Nanobody variants against a DUF4123 domain-containing protein

The target is a DUF4123 domain-containing protein, and the binder is a 118-residue nanobody. The site combines helices, strands and neighbouring loops.

Target sequence: MNMDTSNPLPDKLAQPFDTRAGYQAAFSAIISQAGHTLLMCEKDFAEIDLGCKRNFDLLWAFFSQPSPGRLQLLMQDSDYLGRHCPRFMQLYDRFTHLIELRVIPEHLRQWQKGWVVSDHKSYLIRHHYDWYRGELANDPQIVALLRQQFATLWEQSTSSNALQRLDL

Starting nanobody: EVQLVESGGGVVQPGGSLRLSCAASGFTFDFAWMAWYRQAAGIERELIASIITEELILYVDSVKGRFTISRDNSENTMYLQMNSLRAEDTGLYYCARYKEYNSDEFYWGQGTLVTVSS

Predicted structure:
């Protein structure tokens, strides 16, 4: 007996964006949706304002849960975060044990996409570093692909000394 | 407990306007993926519009330019301003919240009836 007269549930809702403000809003939204893990792959994090007050507050809440969230960052260039994101550096200092950062080696920098994966269900992708075109969506198959790509790059990347606290 | 309560439905003549509200509780409203769905008699529910933030809004083609979705995070409320209403807009309008934890499910309200008739 099936007659389930309910409407089909939407399986794959996707929110496109094509402006800087839309990209920045999508970035904040995926942080807000995260329960346990955030994986972020970007060029340098300059365009998303990772250190803005909004993202600072969202990440602080993410790390302060009873079951704390964990953040892994991959980037091609760590200078911007280290030099221009003091609120992010405050998060890093406070939650060092929950935040890992690595720099992608030069020979693997053919990746021109930015992406974020939240847990196993949500992803944000910016299709090219030169544009703000992309999507925020919940597609487990795409999430699994992006997690695999992240893991491959992560294993071949190294920790950045630019973000370590100076012992002075 | 998640609760979504729609209001603002009623009877209106073609060309008229209505403003629907969805009061939300039981979850963190900011950045929640919210939507309006519509169900006409004998037809399955259809997406009308969705919103994550004022920068992240999506409309189906049949309502673009006539309907405006918005949200007020300080009141935990989502809105649908419906202008230039047509007879085919008649139906039960549902507030929905996309379930982040289970990305292929929604929480639903009870619906509010909109009737467009002369």
């Amino acid at each position: 007996m099936n007659m389930d007269t309910s409407n089909p549930l939407p399986d794959k809702l996707a929110q496109p964006f094509d402006t800087r403000a839309g990209y920045q809003a999508a970035f904040s939204a995926i942080i807000s949706q995260a329960g346990h893990t955030l994986l972020m792959c970007e060029k340098d994090f300059a365009e998303i304002d990772l250190g803005c007050k909004r993202n600072f507050d969202l990440l602080w809440a993410f790390f302060s849960q009873p079951s704390p969230g964990r953040l892994q960052l991959l980037m091609q260039d760590s200078d911007y975060l280290g030099r221009h994101c003091p609120r992010f550096m405050q998060l890093y200092d406070r939650f060092t044990h929950l935040i890992e950062l690595r720099v992608i080696p030069e020979h693997l920098r053919q990746w021109q996409k930015g992406w974020v994966v939240s847990d196993h269900k949500s992803y944000l992708i910016r299709h090219h570093y030169d544009w703000y075109r992309g999507e925020l969506a919940n597609d487990p198959q795409i999430v699994a692909l992006l997690r695999q790509q992240f893991a491959t790059l992560w294993e071949q990347s190294t920790s950045s000394n630019a973000l370590q606290r100076l012992d002075l | 407990e998640v609760q979504l309560v729609e209001s603002g439905g009623g009877v209106v003549q073609p060309g008229g306007s209505l403003r629907l509200s969805c009061a939300a509780s039981g979850f963190t409203f900011d950045f929640a993926w919210m939507a309006w769905y519509r169900q006409a008699a004998g037809i399955e529910r259809e997406l009308i519009a969705s919103i994550i933030t004022e920068e992240l809004i999506l409309y189906v083609d049949s309502v673009k330019g006539r309907f405006t979705i918005s949200r007020d995070n300080s009141e935990n409320t989502m809105y649908l301003q419906m202008n230039s209403l047509r007879a085919e807009d008649t139906g039960l309008y549902y507030c929905a919240r996309y379930k982040e934890y289970n990305s292929d499910e929604f929480y639903w309200g009870q619906g509010t009836l909109v009737t467009v008739s002369s």

Every structure and binding effect described here is computed rather than measured. Numbering is sequential along each chain, not by an antibody scheme. Mutations are always in the binder, and each variant is built on and compared with the template, the best design so far.

At the start, the binder's CDR1 lays Phe31 against target helices and Trp33 against target strands. CDR2 gathers around target Gln15, while Tyr98 in CDR3 touches target Leu13 and hydrogen-bonds to target Asn138.

Problem: If E55Y, I57S and E100T were the only differences from the template, would binding remain the same?

Solution: No, it is predicted to decrease. In the template, Glu55 touches target Ala21, the Ile57 backbone hydrogen-bonds to target Gln15, and Glu100 grazes target Lys121. The variant cannot be placed reliably, and no single mutation can be blamed.

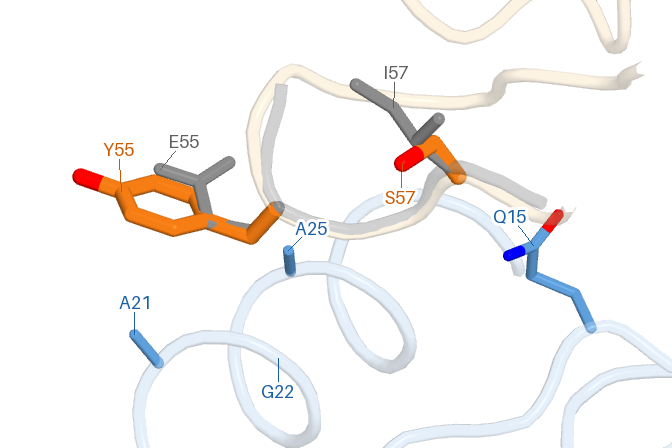
E55Y and I57S near target Gln15 and Ala21, with old side chains gray, new ones orange and target residues blue. Only one of the repeated predictions is pictured each time, with dashes for its possible hydrogen bonds; the text counts only contacts that most of the models share.

Problem: True or false: W33I would cost the binder some binding.

Solution: True, much of the predicted binding is lost. Trp33 covers target Leu13, Ala14, Gln15 and Ala137. Isoleucine yields no dependable pose, perhaps because a branched side chain fits these strands less well than a flat ring.

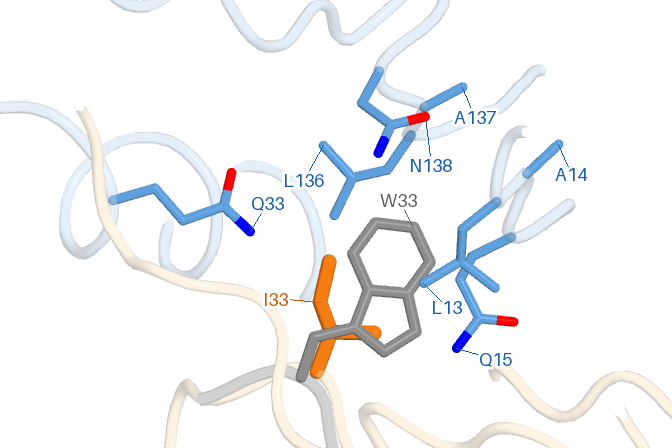
W33I beside target Leu13, Ala14, Gln15 and Ala137.

Problem: Would I57T, N102D and F106A be a step backward?

Solution: No, a predicted step forward, and this becomes the template. Thr57 keeps the backbone bond to target Gln15. In CDR3, Asp102 gains contact with target Lys121, and Ala106 rests on target Leu9, whereas phenylalanine only skimmed target Leu13. The nanobody shifts, bringing Tyr98 and Trp108 onto target Leu9 and Tyr101 onto target Gln33. The smaller alanine may allow this, but the mutations share the credit.

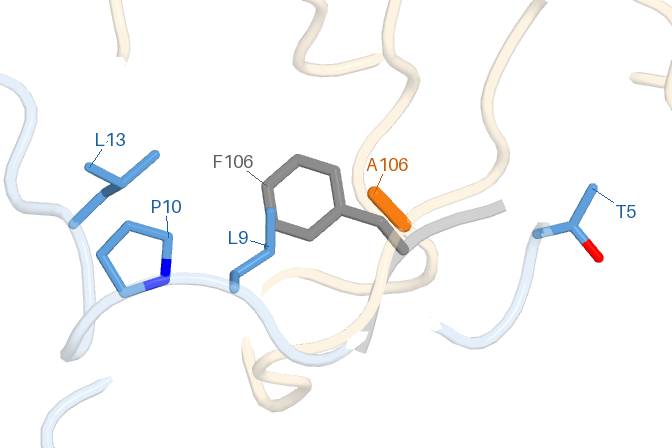
F106A near target Leu9, Pro10 and Leu13.

Problem: What does L56D do to binding?

Solution: It greatly weakens predicted binding. Leu56 in CDR2 nestles between target Gln15 and the target's helical Gly22, Ala25 and Ala26. Aspartate gives no trustworthy pose, plausibly because burying a charge there is costly.

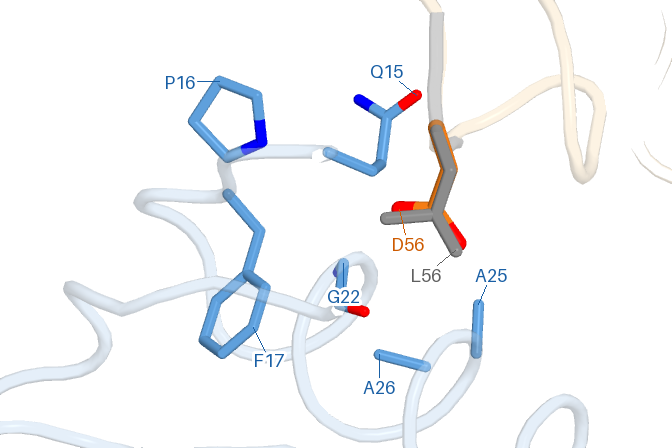
L56D laid onto the earlier pose, near target Gln15, Gly22, Ala25 and Ala26.

Problem: Is the combination of Y98L, K99E and E105Y an upgrade?

Solution: No, a predicted downgrade. In the template's CDR3, Tyr98 lies against target Leu9 and Leu13, Lys99 has no lasting contact, and Glu105 brushes target Leu9. Without a reliable variant pose, the cause stays open.

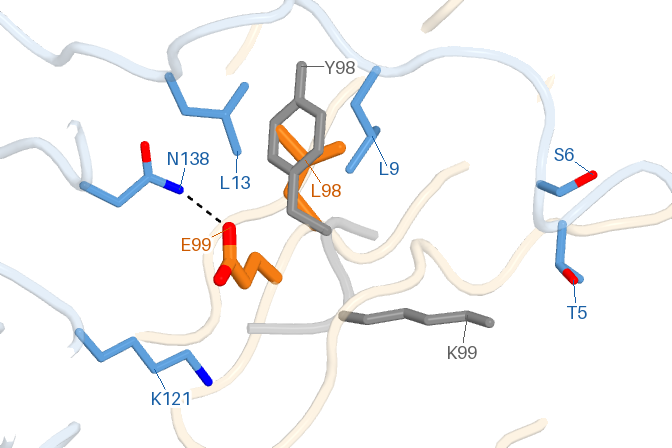
Y98L and K99E with target Leu9, Leu13 and Lys121.

Problem: Could you tell me whether the S50H variant loses or gains affinity?

Solution: It loses much of its predicted affinity. Ser50 in CDR2 just reaches target Gln15. Histidine leaves the pose uncertain, and its ring may be too large for the space.

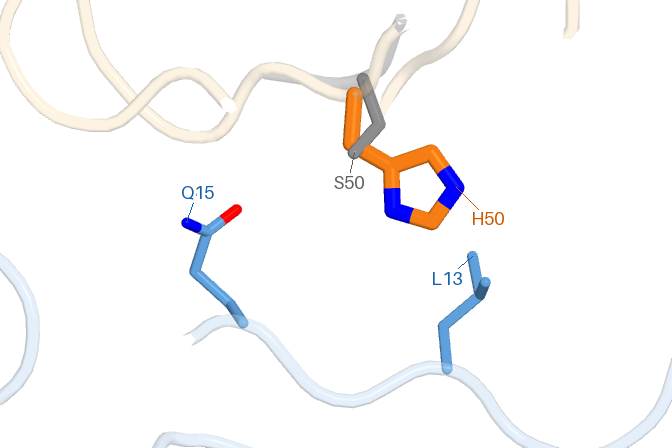
S50H laid onto the earlier pose, beside target Leu13 and Gln15.

Problem: With only I52L, L56I and Y101Q changed, would binding remain the same?

Solution: No, it is expected to fall sharply. Ile52 and Leu56 both lean on target Gln15, while Tyr101 contacts target Gln33 and Ser122 and bonds through its backbone to target Asn138. No firm pose emerges. Altered branching in CDR2, the lost ring, or both could be responsible.

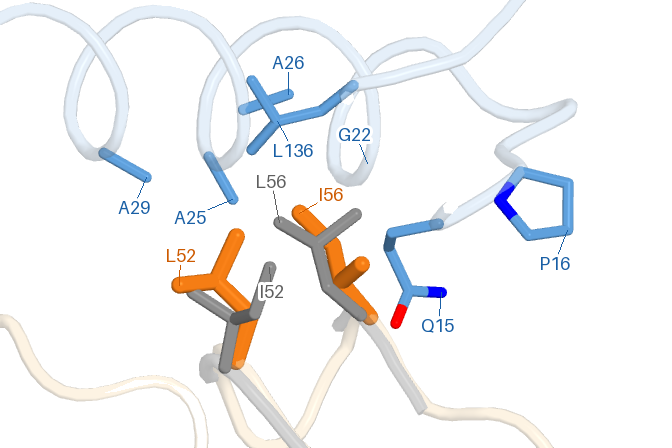
L56I and I52L laid onto the earlier pose, near target Gln15, Ala25 and Ala26.

Problem: True or false: W33P, Y98L and K99P would cost some binding.

Solution: True, the computed loss is large, and the pose is unresolved. Trp33 and Tyr98 both lose rings that cover target Leu13. Lys99 has no steady partner, but either proline could distort its loop.

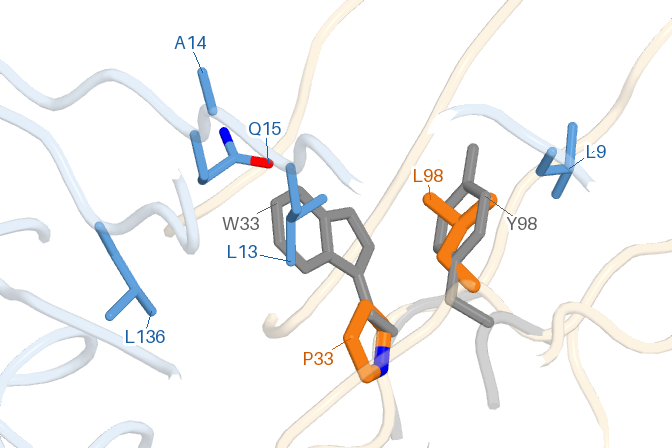
W33P and Y98L near target Leu9, Leu13 and Gln15.

Problem: Would L56E be a step backward?

Solution: Yes, modelled binding worsens greatly. Like aspartate, glutamate gives no reliable pose, suggesting that leucine's niche beside target Gly22, Ala25 and Ala26 rejects negative charge at either length.

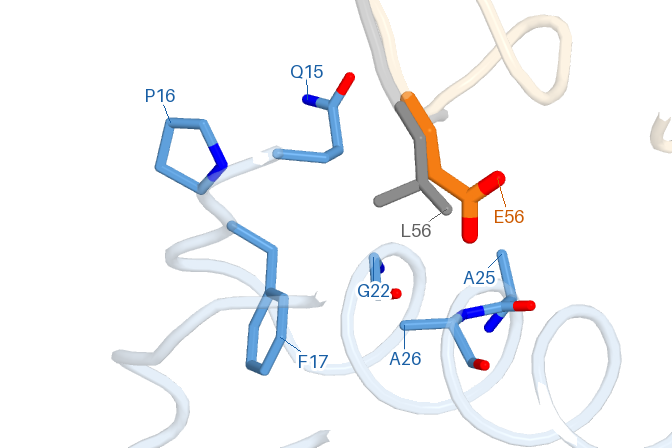
L56E laid onto the earlier pose, near target Gly22, Ala25 and Ala26.

Problem: What does D102L do to binding?

Solution: It strengthens predicted binding and joins the template. Asp102 touches target Lys121, whereas Leu102 has no persistent partner, and Trp33 also loses contact with target Gln15. These contacts do not explain the gain.

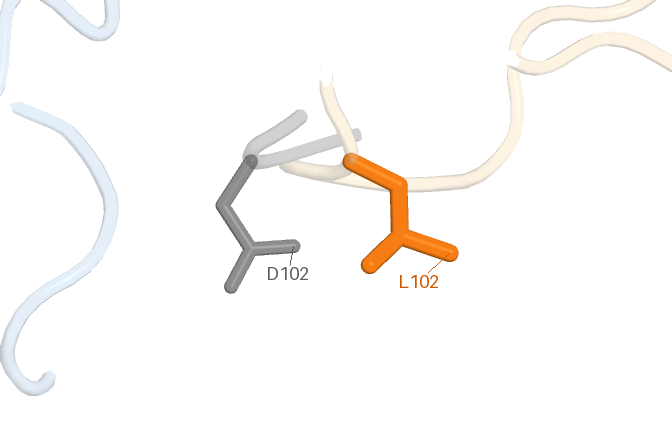
D102L, with the old binder laid onto the new pose and no target residue close enough to draw.

Problem: Is F31L with Y98F and Y101R an upgrade?

Solution: No, a large predicted downgrade. Phe31 spans target Ser28, Ala29, Ser32, Arg54 and Leu58, while leucine keeps only the serines. Phe98 preserves tyrosine's packing, and position 101 goes from grazing target Asn138 to grazing target Lys121. The pose moves, adding contacts for Trp33 and Ala106 but breaking the salt bridge between Glu100 and target Lys121. Both the reduced helix coverage and the broken bridge may contribute.

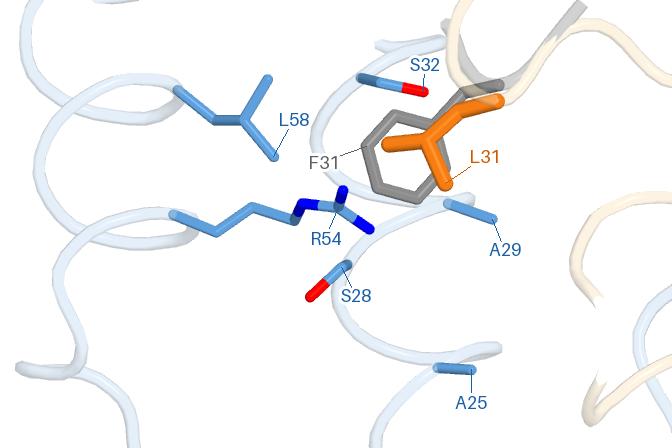
F31L near target Ser28, Ser32, Arg54 and Leu58.

Problem: Does the W33H variant lose or gain affinity relative to the template?

Solution: Neither, by prediction, so Trp33 stays. Tryptophan now rests only on target Leu13, and histidine makes no steady contact. Compared with isoleucine, a flat ring seems better tolerated, though the templates differ.

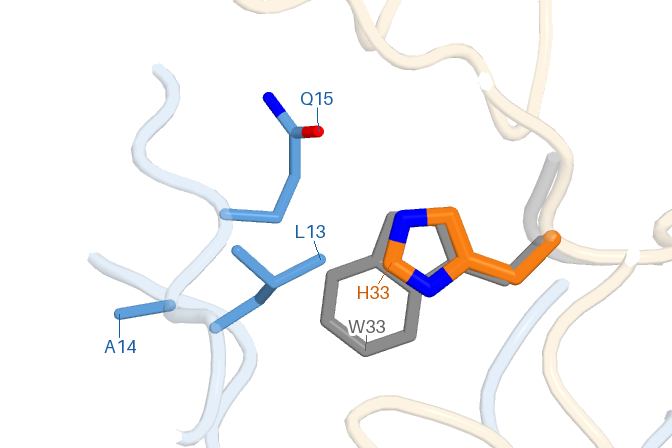
W33H beside target Leu13, Ala14 and Gln15.

Problem: If F31E, E55M and Y101L were the only differences, would binding remain the same?

Solution: No, computed binding drops steeply, with no credible pose. Glu55 touches target Ala21 and Tyr101 skims target Asn138, whereas Phe31 covers a broad helical patch. Replacing that ring with a charge is a plausible cause, though untested alone.

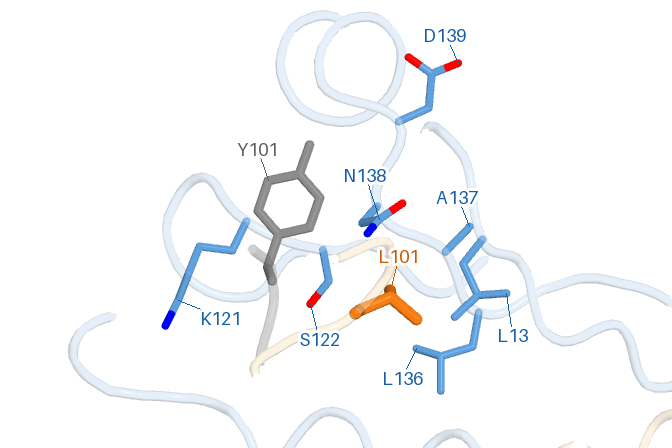
Y101L laid onto the earlier pose, near target Ser122, Leu136 and Asn138.

Problem: True or false: L58S, Y101F and E105F would cost some binding.

Solution: True, the predicted loss is large. Ser58 trades leucine's packing against target Pro16 for a hydrogen bond to target Gln15. Replacing residues that made only glancing contact, Phe101 meets target Lys121 and Ser122, and Phe105 meets target Met3 and Thr5. Phe31 loses target Leu58. The new contacts apparently fail to repay those lost.

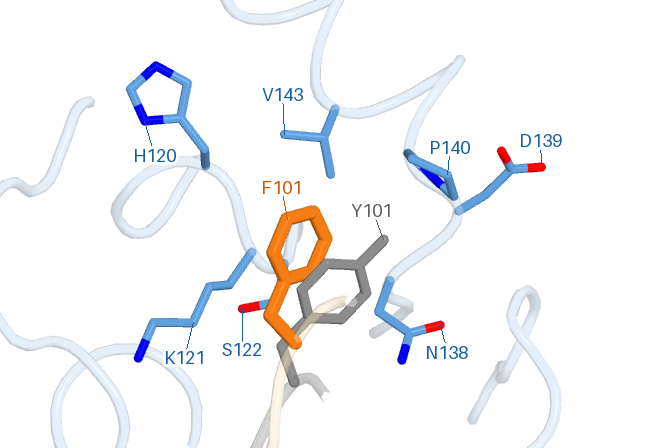
Y101F near target Lys121, Ser122 and Asn138.

Problem: Would D104K be a step backward?

Solution: No, the prediction is more like standing still, and the template stays. Asp104 brushes target Pro8 and Leu9, and lysine brushes target Leu9 and Asp11. This CDR3 position seems too peripheral for charge to matter.

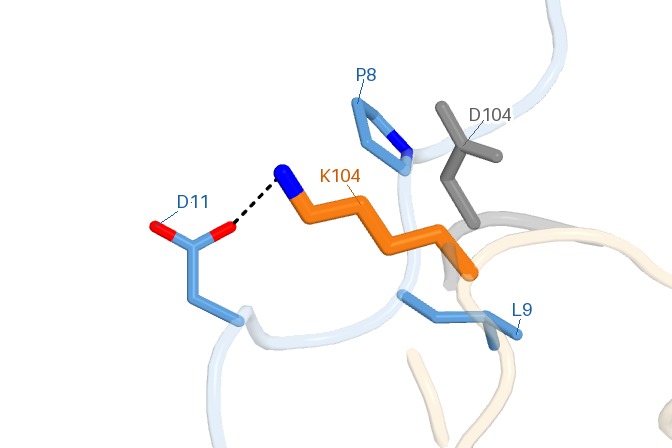
D104K beside target Pro8, Leu9 and Asp11.

Problem: What does Y101F alone do to binding?

Solution: Nothing notable; modelled binding holds steady, and Tyr101 stays. A light touch on target Asn138 becomes packing against target Ser122 and Leu136, perhaps offset by Glu100 losing its salt bridge to target Lys121. The earlier loss therefore probably involves L58S or E105F.

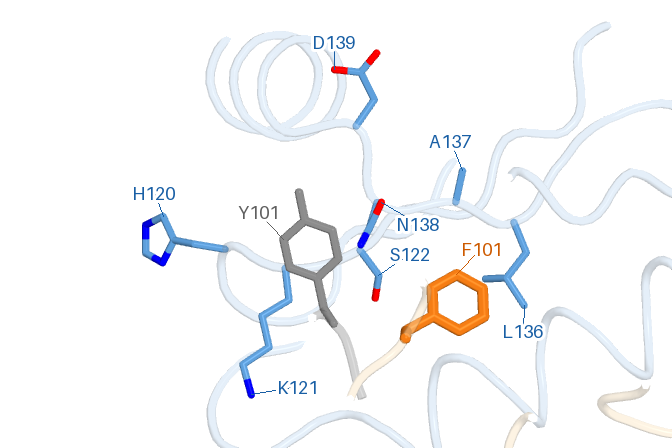
Y101F near target Ser122, Leu136 and Asn138.

Problem: Is L56N with Y98V and D104G an upgrade?

Solution: Yes, a predicted upgrade, and all three are kept. Asn56 replaces leucine's packing with hydrogen bonds to target Gln15 and the backbone of target Pro16. Unlike the acids, its neutral amide can donate hydrogen bonds, which may suit this strand. Val98 only skims target Leu9 and Leu13, where tyrosine packed, and Gly104 grazes target Ser6 instead of Pro8 and Leu9. As the nanobody shifts, Trp33 hydrogen-bonds to target Gln15, and Phe31 gains target Ala25 while leaving target Ala29, Ser32 and Leu58. No mutation can claim the gain alone.

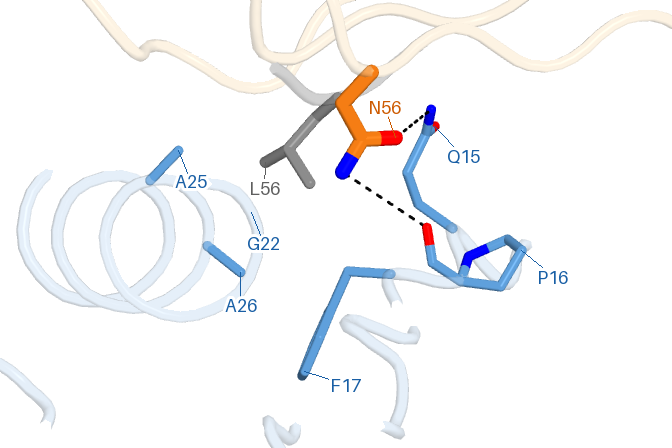
L56N beside target Gln15, Pro16 and Ala25.

This variant is the best overall, with far better predicted binding than the start. It carries L56N, I57T, Y98V, N102L, D104G and F106A.

Final nanobody: EVQLVESGGGVVQPGGSLRLSCAASGFTFDFAWMAWYRQAAGIERELIASIITEENTLYVDSVKGRFTISRDNSENTMYLQMNSLRAEDTGLYYCARVKEYLSGEAYWGQGTLVTVSS

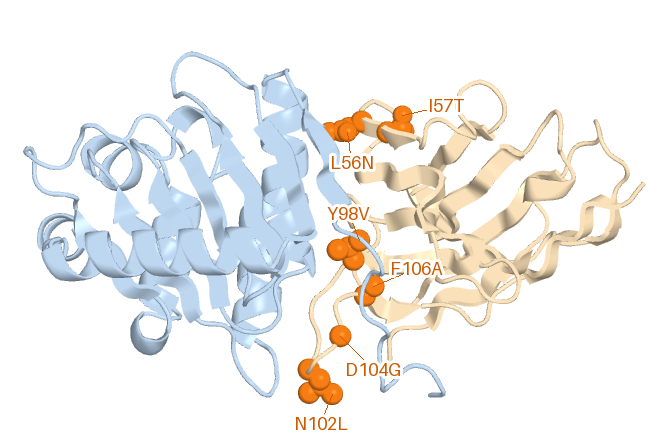
The final complex, with the target pale blue, the binder pale orange and side chains that differ from the start as orange spheres.

The predictions favor a binder that surrounds target Gln15. In the confidently modelled final interface, Trp33, Ser50 and Asn56 hydrogen-bond to it while Ile52 packs alongside. That suggests a flat ring at binder position 33, a small side chain at 50, a hydrophobic one at 52 and an uncharged one at 56.

Around that centre, the models favor aromatic Phe31 on the target helices, and Ala106 with framework Tyr37 and Trp108 on target Leu9. In CDR3, Glu100 hydrogen-bonds to the backbone of target His120 and Lys121, and Glu105 forms a salt bridge with that lysine.

The clearest predicted liabilities in the binder are isoleucine at 33, histidine at 50 and an acid at 56. Replacing binder Phe31 or Leu58, or adding loop prolines, also looks risky, though that evidence comes only from combined mutations.